The target is a bacterial 3-oxoacyl-ACP reductase.

Target sequence: MTLDIGNLFNVRGKVALVTGGSSGIGRMIAATFAANGVKVYITGRKLDRLEEAAREIGALGECLPLPGDLSKMAEIDRIAAELAEREPALHILVNNAGTSWGQAIEEFSEAAWDRVMDLNLKAPFFLTRKLLPLLSAAGTDEDYARVINLSSVAATVVATDSVAYGPSKAGVEQLTRIMARAFGDHRITVNGIAPGWFPSRLNGPLPEEYREAWRLNTPLKRLGTIEDMGGLAIFLCSRAGVFINGRTIVTDGGETL

Starting minibinder sequence: MSKERIRHIIKAFKKRMKEIQEEMKDIQENGEDDYDDDDPEEKMNEYLFLERSVEKFKKELKK

All structures and binding outcomes here are computed predictions, not measurements.

## Design 1: positions 42 and 49

Problem: The starting binder is the first parent, the design to beat. What do Glu42Asp and Phe49Ile do in its second helix?

Solution: Predicted affinity decreases, so the parent stays. Binder Phe49 rests against target Trp197, Ala213, Trp214, Asn217 and Leu223, whereas isoleucine keeps only Trp197. Shortening Glu42 also removes a hydrogen bond to target Ser200. Both replacements seem to lack reach.

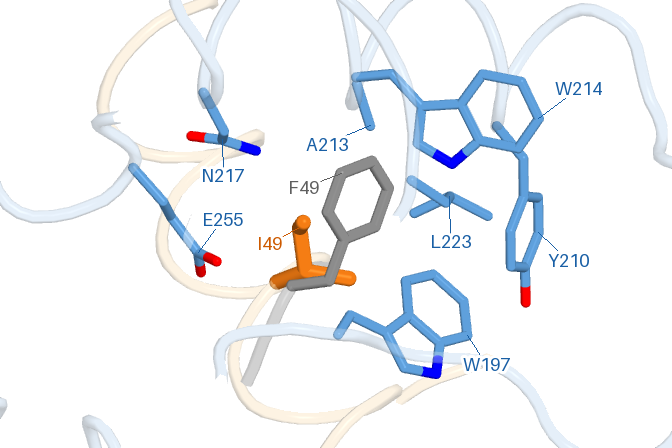
Phe49Ile near target Trp197, Trp214 and Asn217, with the old side chain gray, the new one orange and target residues blue. Dashes in these pictures mark polar contacts in a single prediction; a bond that most other predictions lack is treated as absent in the text.

## Design 2: positions 37, 44 and 47

Problem: How does the second helix respond to Asp37Phe, Met44Gly and Tyr47Leu?

Solution: The design scores level with the parent, which is retained. Glycine gives up methionine's packing against target Ser100, Ser162 and Tyr165, and leucine cannot hydrogen-bond to target Asp161. New hydrogen bonds, including one from the binder's Phe37 backbone to target Arg49, may compensate.

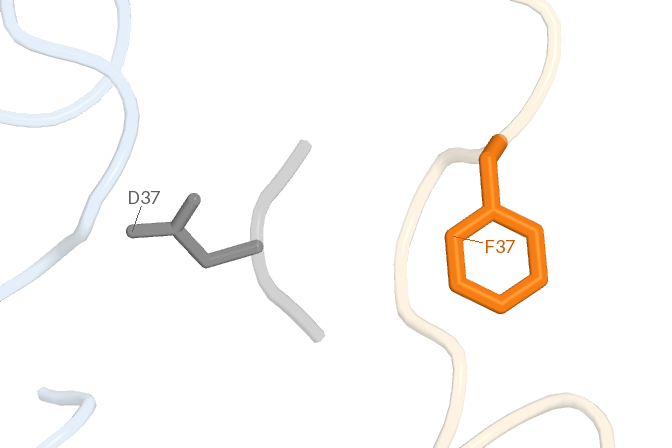
Asp37Phe, with the old binder overlaid on the new pose and no target residue near enough to draw.

## Design 3: positions 44 and 45

Problem: What happens with the neighboring substitutions Met44His and Asn45Glu?

Solution: This is a better predicted binder and becomes the parent. Where methionine only packed, His44 also hydrogen-bonds to target Ser100 and Ser162. Binder Asn45 lay against target Trp197, while the longer glutamate bonds to target Ser152 and Tyr165. Both plausibly suit this hydroxyl-rich patch, though their contributions cannot be separated.

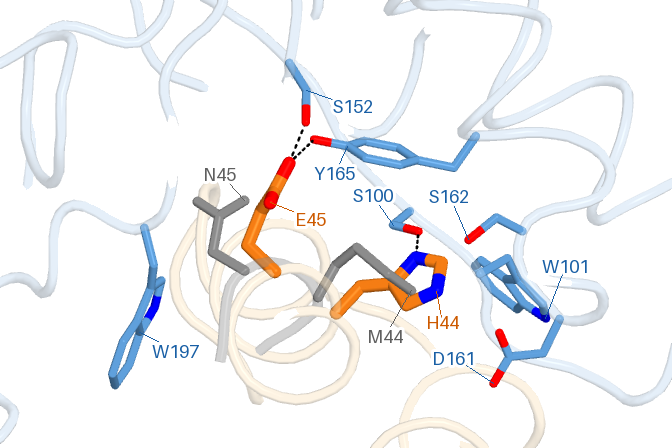
Met44His and Asn45Glu among target Ser100, Ser152, Ser162 and Tyr165.

## Design 4: positions 32, 47 and 60

Problem: Glu32Ala changes the binder's loop, and Tyr47Asn and Glu60Asp its second helix. What follows?

Solution: The design scores far below the parent and is dropped. Alanine forfeits salt bridges to target Arg45 and Arg115, Asn47 loses the hydrogen bond to target Asp161, and Asp60 only grazes target Leu216. Design 2 tolerates losing that Asp161 bond, so the damage may lie elsewhere or be cumulative.

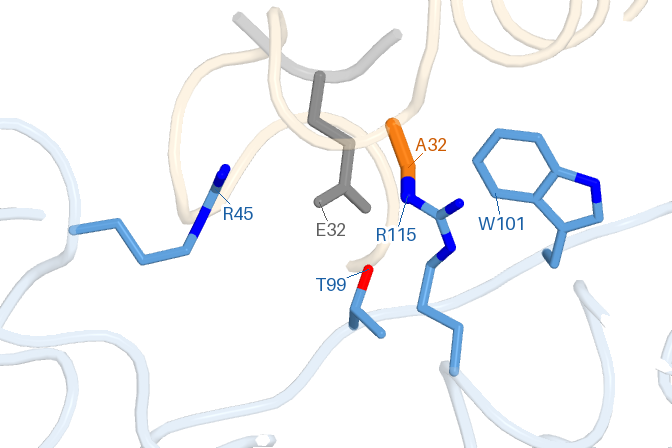
Glu32Ala beside target Arg45 and Arg115.

## Design 5: positions 48, 51 and 56

Problem: Where do Leu48Phe, Glu51Gln and Lys56Arg, all in the second helix, take the design?

Solution: It is expected to be a weaker binder, so the parent stands. Phe48 trades leucine's contact with target Tyr165 for Val153, Ala154, Val157 and Ala159. Gln51 removes a negative charge near target Asp161, and Arg56 preserves lysine's bonds to the target backbone at Asn217 and Glu255. These contacts look favorable and offer no clear explanation.

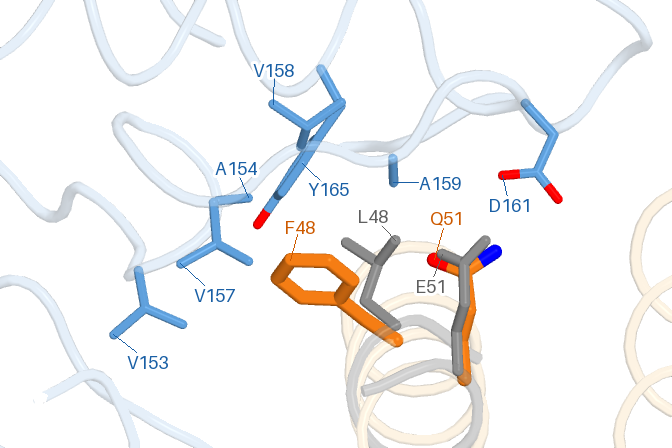
Leu48Phe and Glu51Gln near target Val157, Ala159, Asp161 and Tyr165.

## Design 6: positions 12, 38 and 41

Problem: What comes of Ala12Val in the first helix, with Asp38Ser and Glu41Leu in the second?

Solution: Predicted affinity increases, and all three are carried forward. Val12 reaches target Glu209, where alanine had no lasting contact, and Ser38 keeps aspartate's hydrogen bond to target Ser23. Leu41 still packs against target Thr99 and Tyr165, but surrenders glutamate's bonds to Tyr165 and Lys169. Perhaps those bonds did not repay the cost of taking a charge out of water.

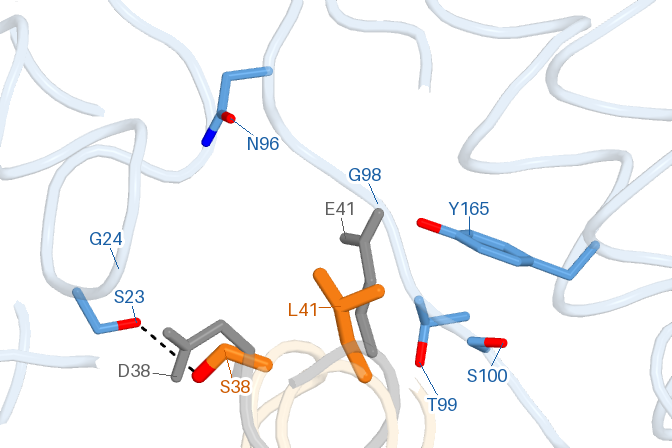
Glu41Leu and Asp38Ser near target Ser23, Thr99 and Tyr165.

## Design 7: positions 45 and 48

Problem: How do Glu45Asp and Leu48Met, a helical turn apart, compare with the parent?

Solution: The pair is expected to reduce affinity and is set aside. Aspartate, one carbon shorter, loses the hydrogen bonds to target Ser152 and Tyr165. Met48 leaves Tyr165 for target Ala154 and Val157, much as phenylalanine does. A looser hold on that tyrosine may explain the result.

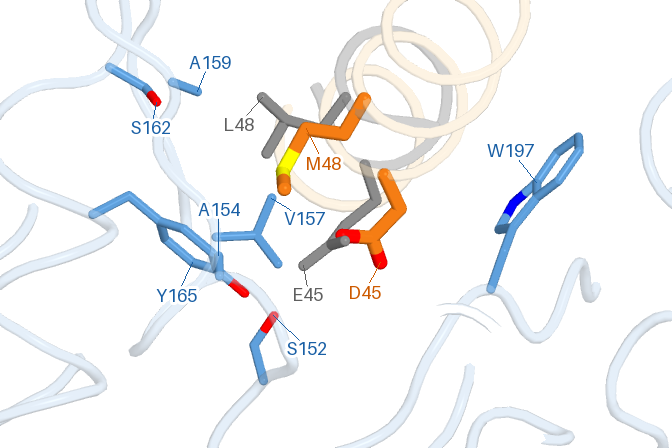
Leu48Met and Glu45Asp near target Ser152, Ala154, Val157 and Tyr165.

## Design 8: positions 8, 40 and 53

Problem: What is the effect of His8Phe in the first helix, with Pro40Leu and Ser53Gly in the second?

Solution: The design scores above the parent and replaces it. Phe8 exchanges histidine's hydrogen bond to target Glu209 for packing against Tyr210. Leu40, like proline, touches target Trp101, and position 53 makes little contact before or after. Binder Val12 now meets target Tyr210 and Trp214, suggesting a better hydrophobic fit for the first helix, though no single substitution can be credited.

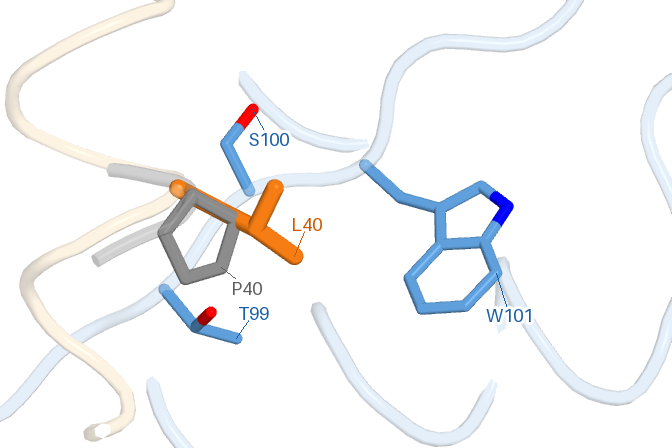
Pro40Leu beside target Thr99, Ser100 and Trp101.

## Design 9: positions 36, 45 and 49

Problem: What if the loop takes Asp36Glu, and the second helix Glu45Leu and Phe49His?

Solution: The result is a poorer predicted binder, and the parent remains. Leu45 touches target Tyr165 but cannot hydrogen-bond to it or Ser152. His49 gains a bond to target Glu255 while losing phenylalanine's contacts with Asn217, Thr218 and Leu223. These losses probably outweigh Glu36's added bond to the target's Lys46 backbone.

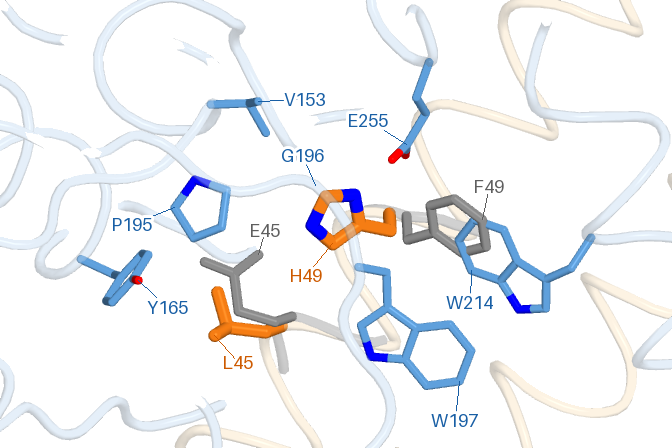
Phe49His and Glu45Leu near target Tyr165, Trp197, Trp214 and Glu255.

## Design 10: positions 5, 33 and 55

Problem: How do Arg5Glu, Asp33Pro and Glu55Arg, spread across both helices and the loop, affect the design?

Solution: Predicted affinity is essentially unchanged, and none is kept. Binder positions 5 and 55 at most brush the target, which may be why reversing their charges is tolerated. Position 33 bonds to target Lys46 through its own backbone, and proline preserves that link.

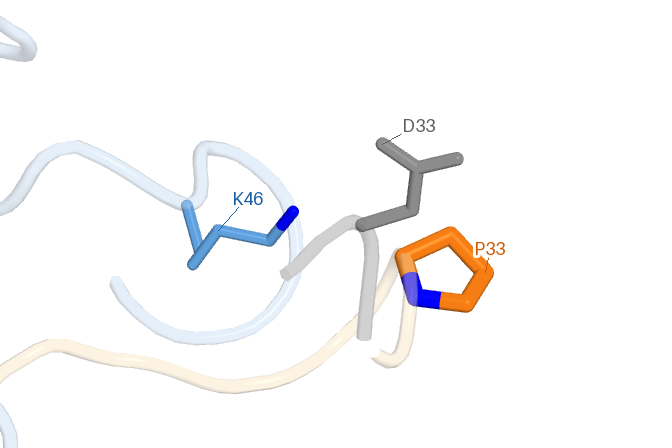
Asp33Pro next to target Lys46.

## Design 11: positions 47 and 49

Problem: What do the aromatic exchanges Tyr47Phe and Phe49Trp do in the second helix?

Solution: The design scores about the same, so the parent continues. Trp49 retains most of phenylalanine's contacts, including target Trp197, Trp214 and Leu223, suggesting that either large ring fits. Phe47 lacks the hydroxyl to bond with target Asp161, an interaction that again appears dispensable.

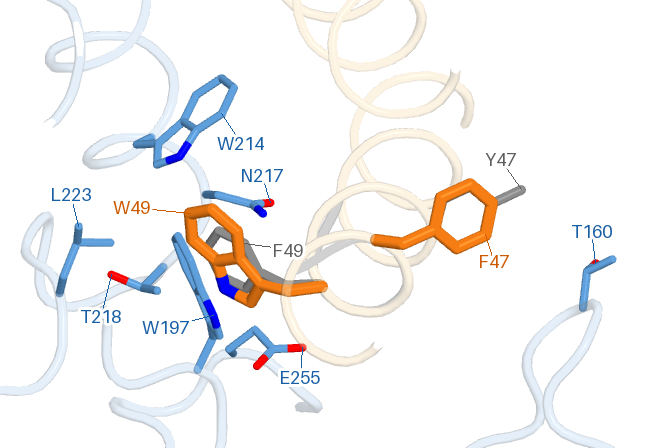
Phe49Trp and Tyr47Phe, with target Trp197, Trp214, Asn217 and Leu223 among the residues drawn.

## Design 12: positions 32, 33 and 43

Problem: What results from Glu32Tyr and Asp33Arg in the loop, with Lys43Arg in the second helix?

Solution: Expected affinity holds steady, and the parent is kept. Tyr32 swaps the salt bridge to target Arg115 for packing against Arg45. Arg33 loses the backbone bond to target Lys46, and Arg43 only skims target Leu202. Position 32 apparently needs no negative charge here, perhaps because a ring supplies contact that alanine cannot.

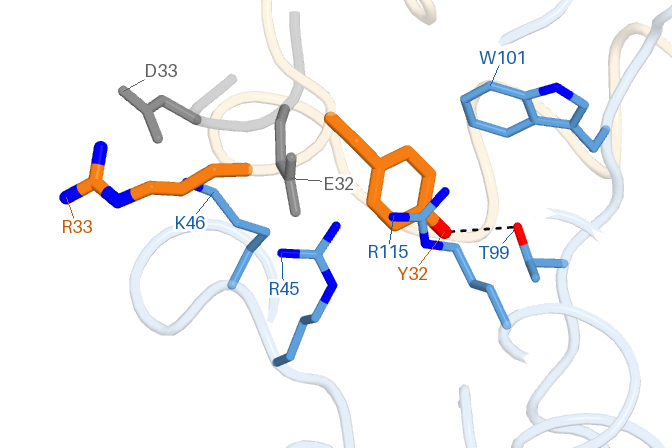
Glu32Tyr and Asp33Arg near target Arg45, Lys46 and Arg115.

## Design 13: positions 13, 44 and 51

Problem: How does Phe13Val in the first helix fare alongside His44Tyr and Glu51Trp in the second?

Solution: This design scores below the parent and is discarded. Valine loses phenylalanine's packing against target Ala213, Trp214 and Asn217, and binder Phe8 and Val12 lose touch with target Tyr210. Tyr44 bonds to the target backbone at Asp161 and Ser162 but lacks histidine's bond to Ser100. Trp51's new contacts with target Val158 and Ala159 seem insufficient compensation.

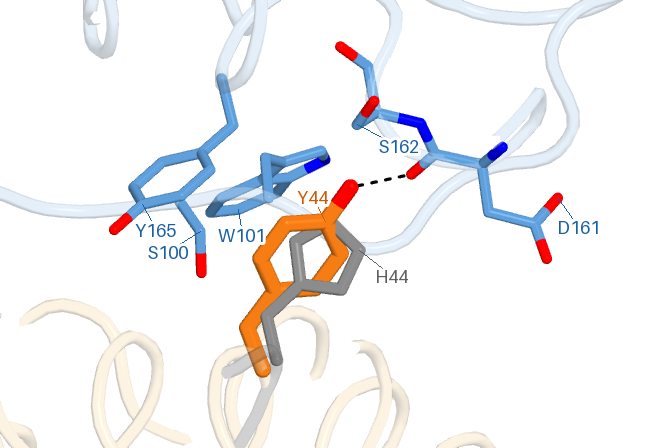
His44Tyr among target Ser100, Asp161, Ser162 and Tyr165.

## Design 14: positions 5 and 11

Problem: What do Arg5Glu and Lys11Arg do in the first helix?

Solution: The design is neither a better nor a poorer predicted binder, so the parent stays. Glu5 loses only arginine's glancing contact with target Glu212 and Leu216, and neither residue at position 11 engages the target steadily. Both positions appear peripheral.

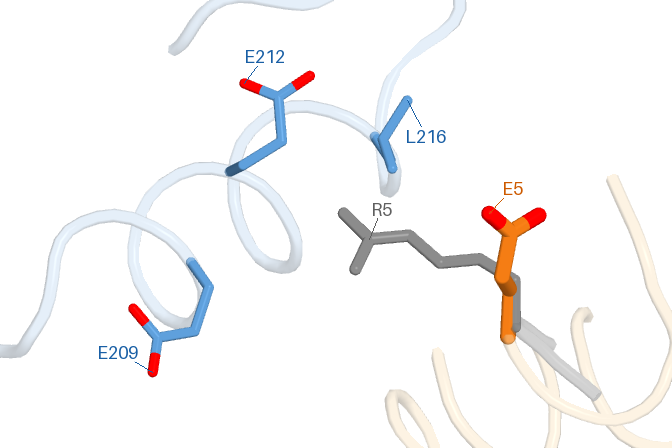
Arg5Glu with target Glu209, Glu212 and Leu216.

## Design 15: positions 40, 49 and 56

Problem: How does the second helix handle Leu40Ala, Phe49Met and Lys56Glu?

Solution: Predicted affinity decreases sharply, and the design is not kept. Ala40 no longer reaches target Trp101, and Met49 loses target Asn217, Thr218 and Leu223. Glutamate cannot donate hydrogen bonds as Lys56 does to target Asn217 and the Glu255 backbone, and its charge may be repelled by Glu255. Any of these losses could contribute.

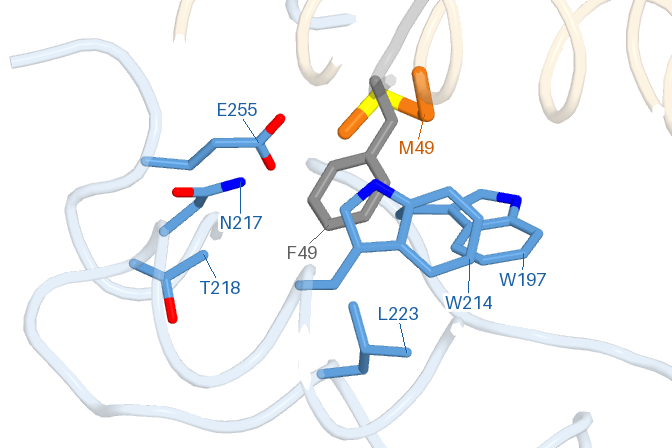
Phe49Met near target Trp197, Trp214, Asn217 and Leu223.

## What the target favors

Design 8 is the best overall and is expected to be a much stronger binder than the start, with a confidently modelled interface. It carries His8Phe, Ala12Val, Asp38Ser, Pro40Leu, Glu41Leu, Met44His, Asn45Glu and Ser53Gly.

Final sequence: MSKERIRFIIKVFKKRMKEIQEEMKDIQENGEDDYDDSDLLEKHEEYLFLERGVEKFKKELKK

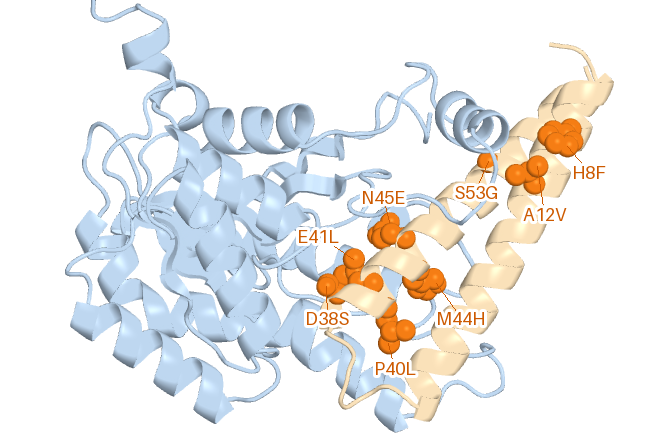
The final complex, with the target pale blue, the binder pale orange and side chains that differ from the start as orange spheres.

Because substitutions come in groups, preferences at single positions remain inferences. The predictions favor a large aromatic, phenylalanine or tryptophan, at binder position 49 against target Trp197, Trp214 and Leu223. They also favor hydrophobic side chains at binder positions 8, 12 and 13, covering target Tyr210, Ala213 and Trp214.

Around target Tyr165, the preferred combination is binder His44 and Glu45 for hydrogen bonds to the local hydroxyls, flanked by Leu41 and Leu48 for packing. Binder Leu40 covers target Trp101, and Lys56 donates hydrogen bonds to the target backbone.

The predictions disfavor designs that shorten Glu45 or remove its polar tip, replace Leu48, shrink Phe13 or Phe49, or make position 56 acidic. The combination of Ala32, Asn47 and Asp60 is also best avoided. Binder positions 5, 11, 33, 43 and 55 appear more forgiving.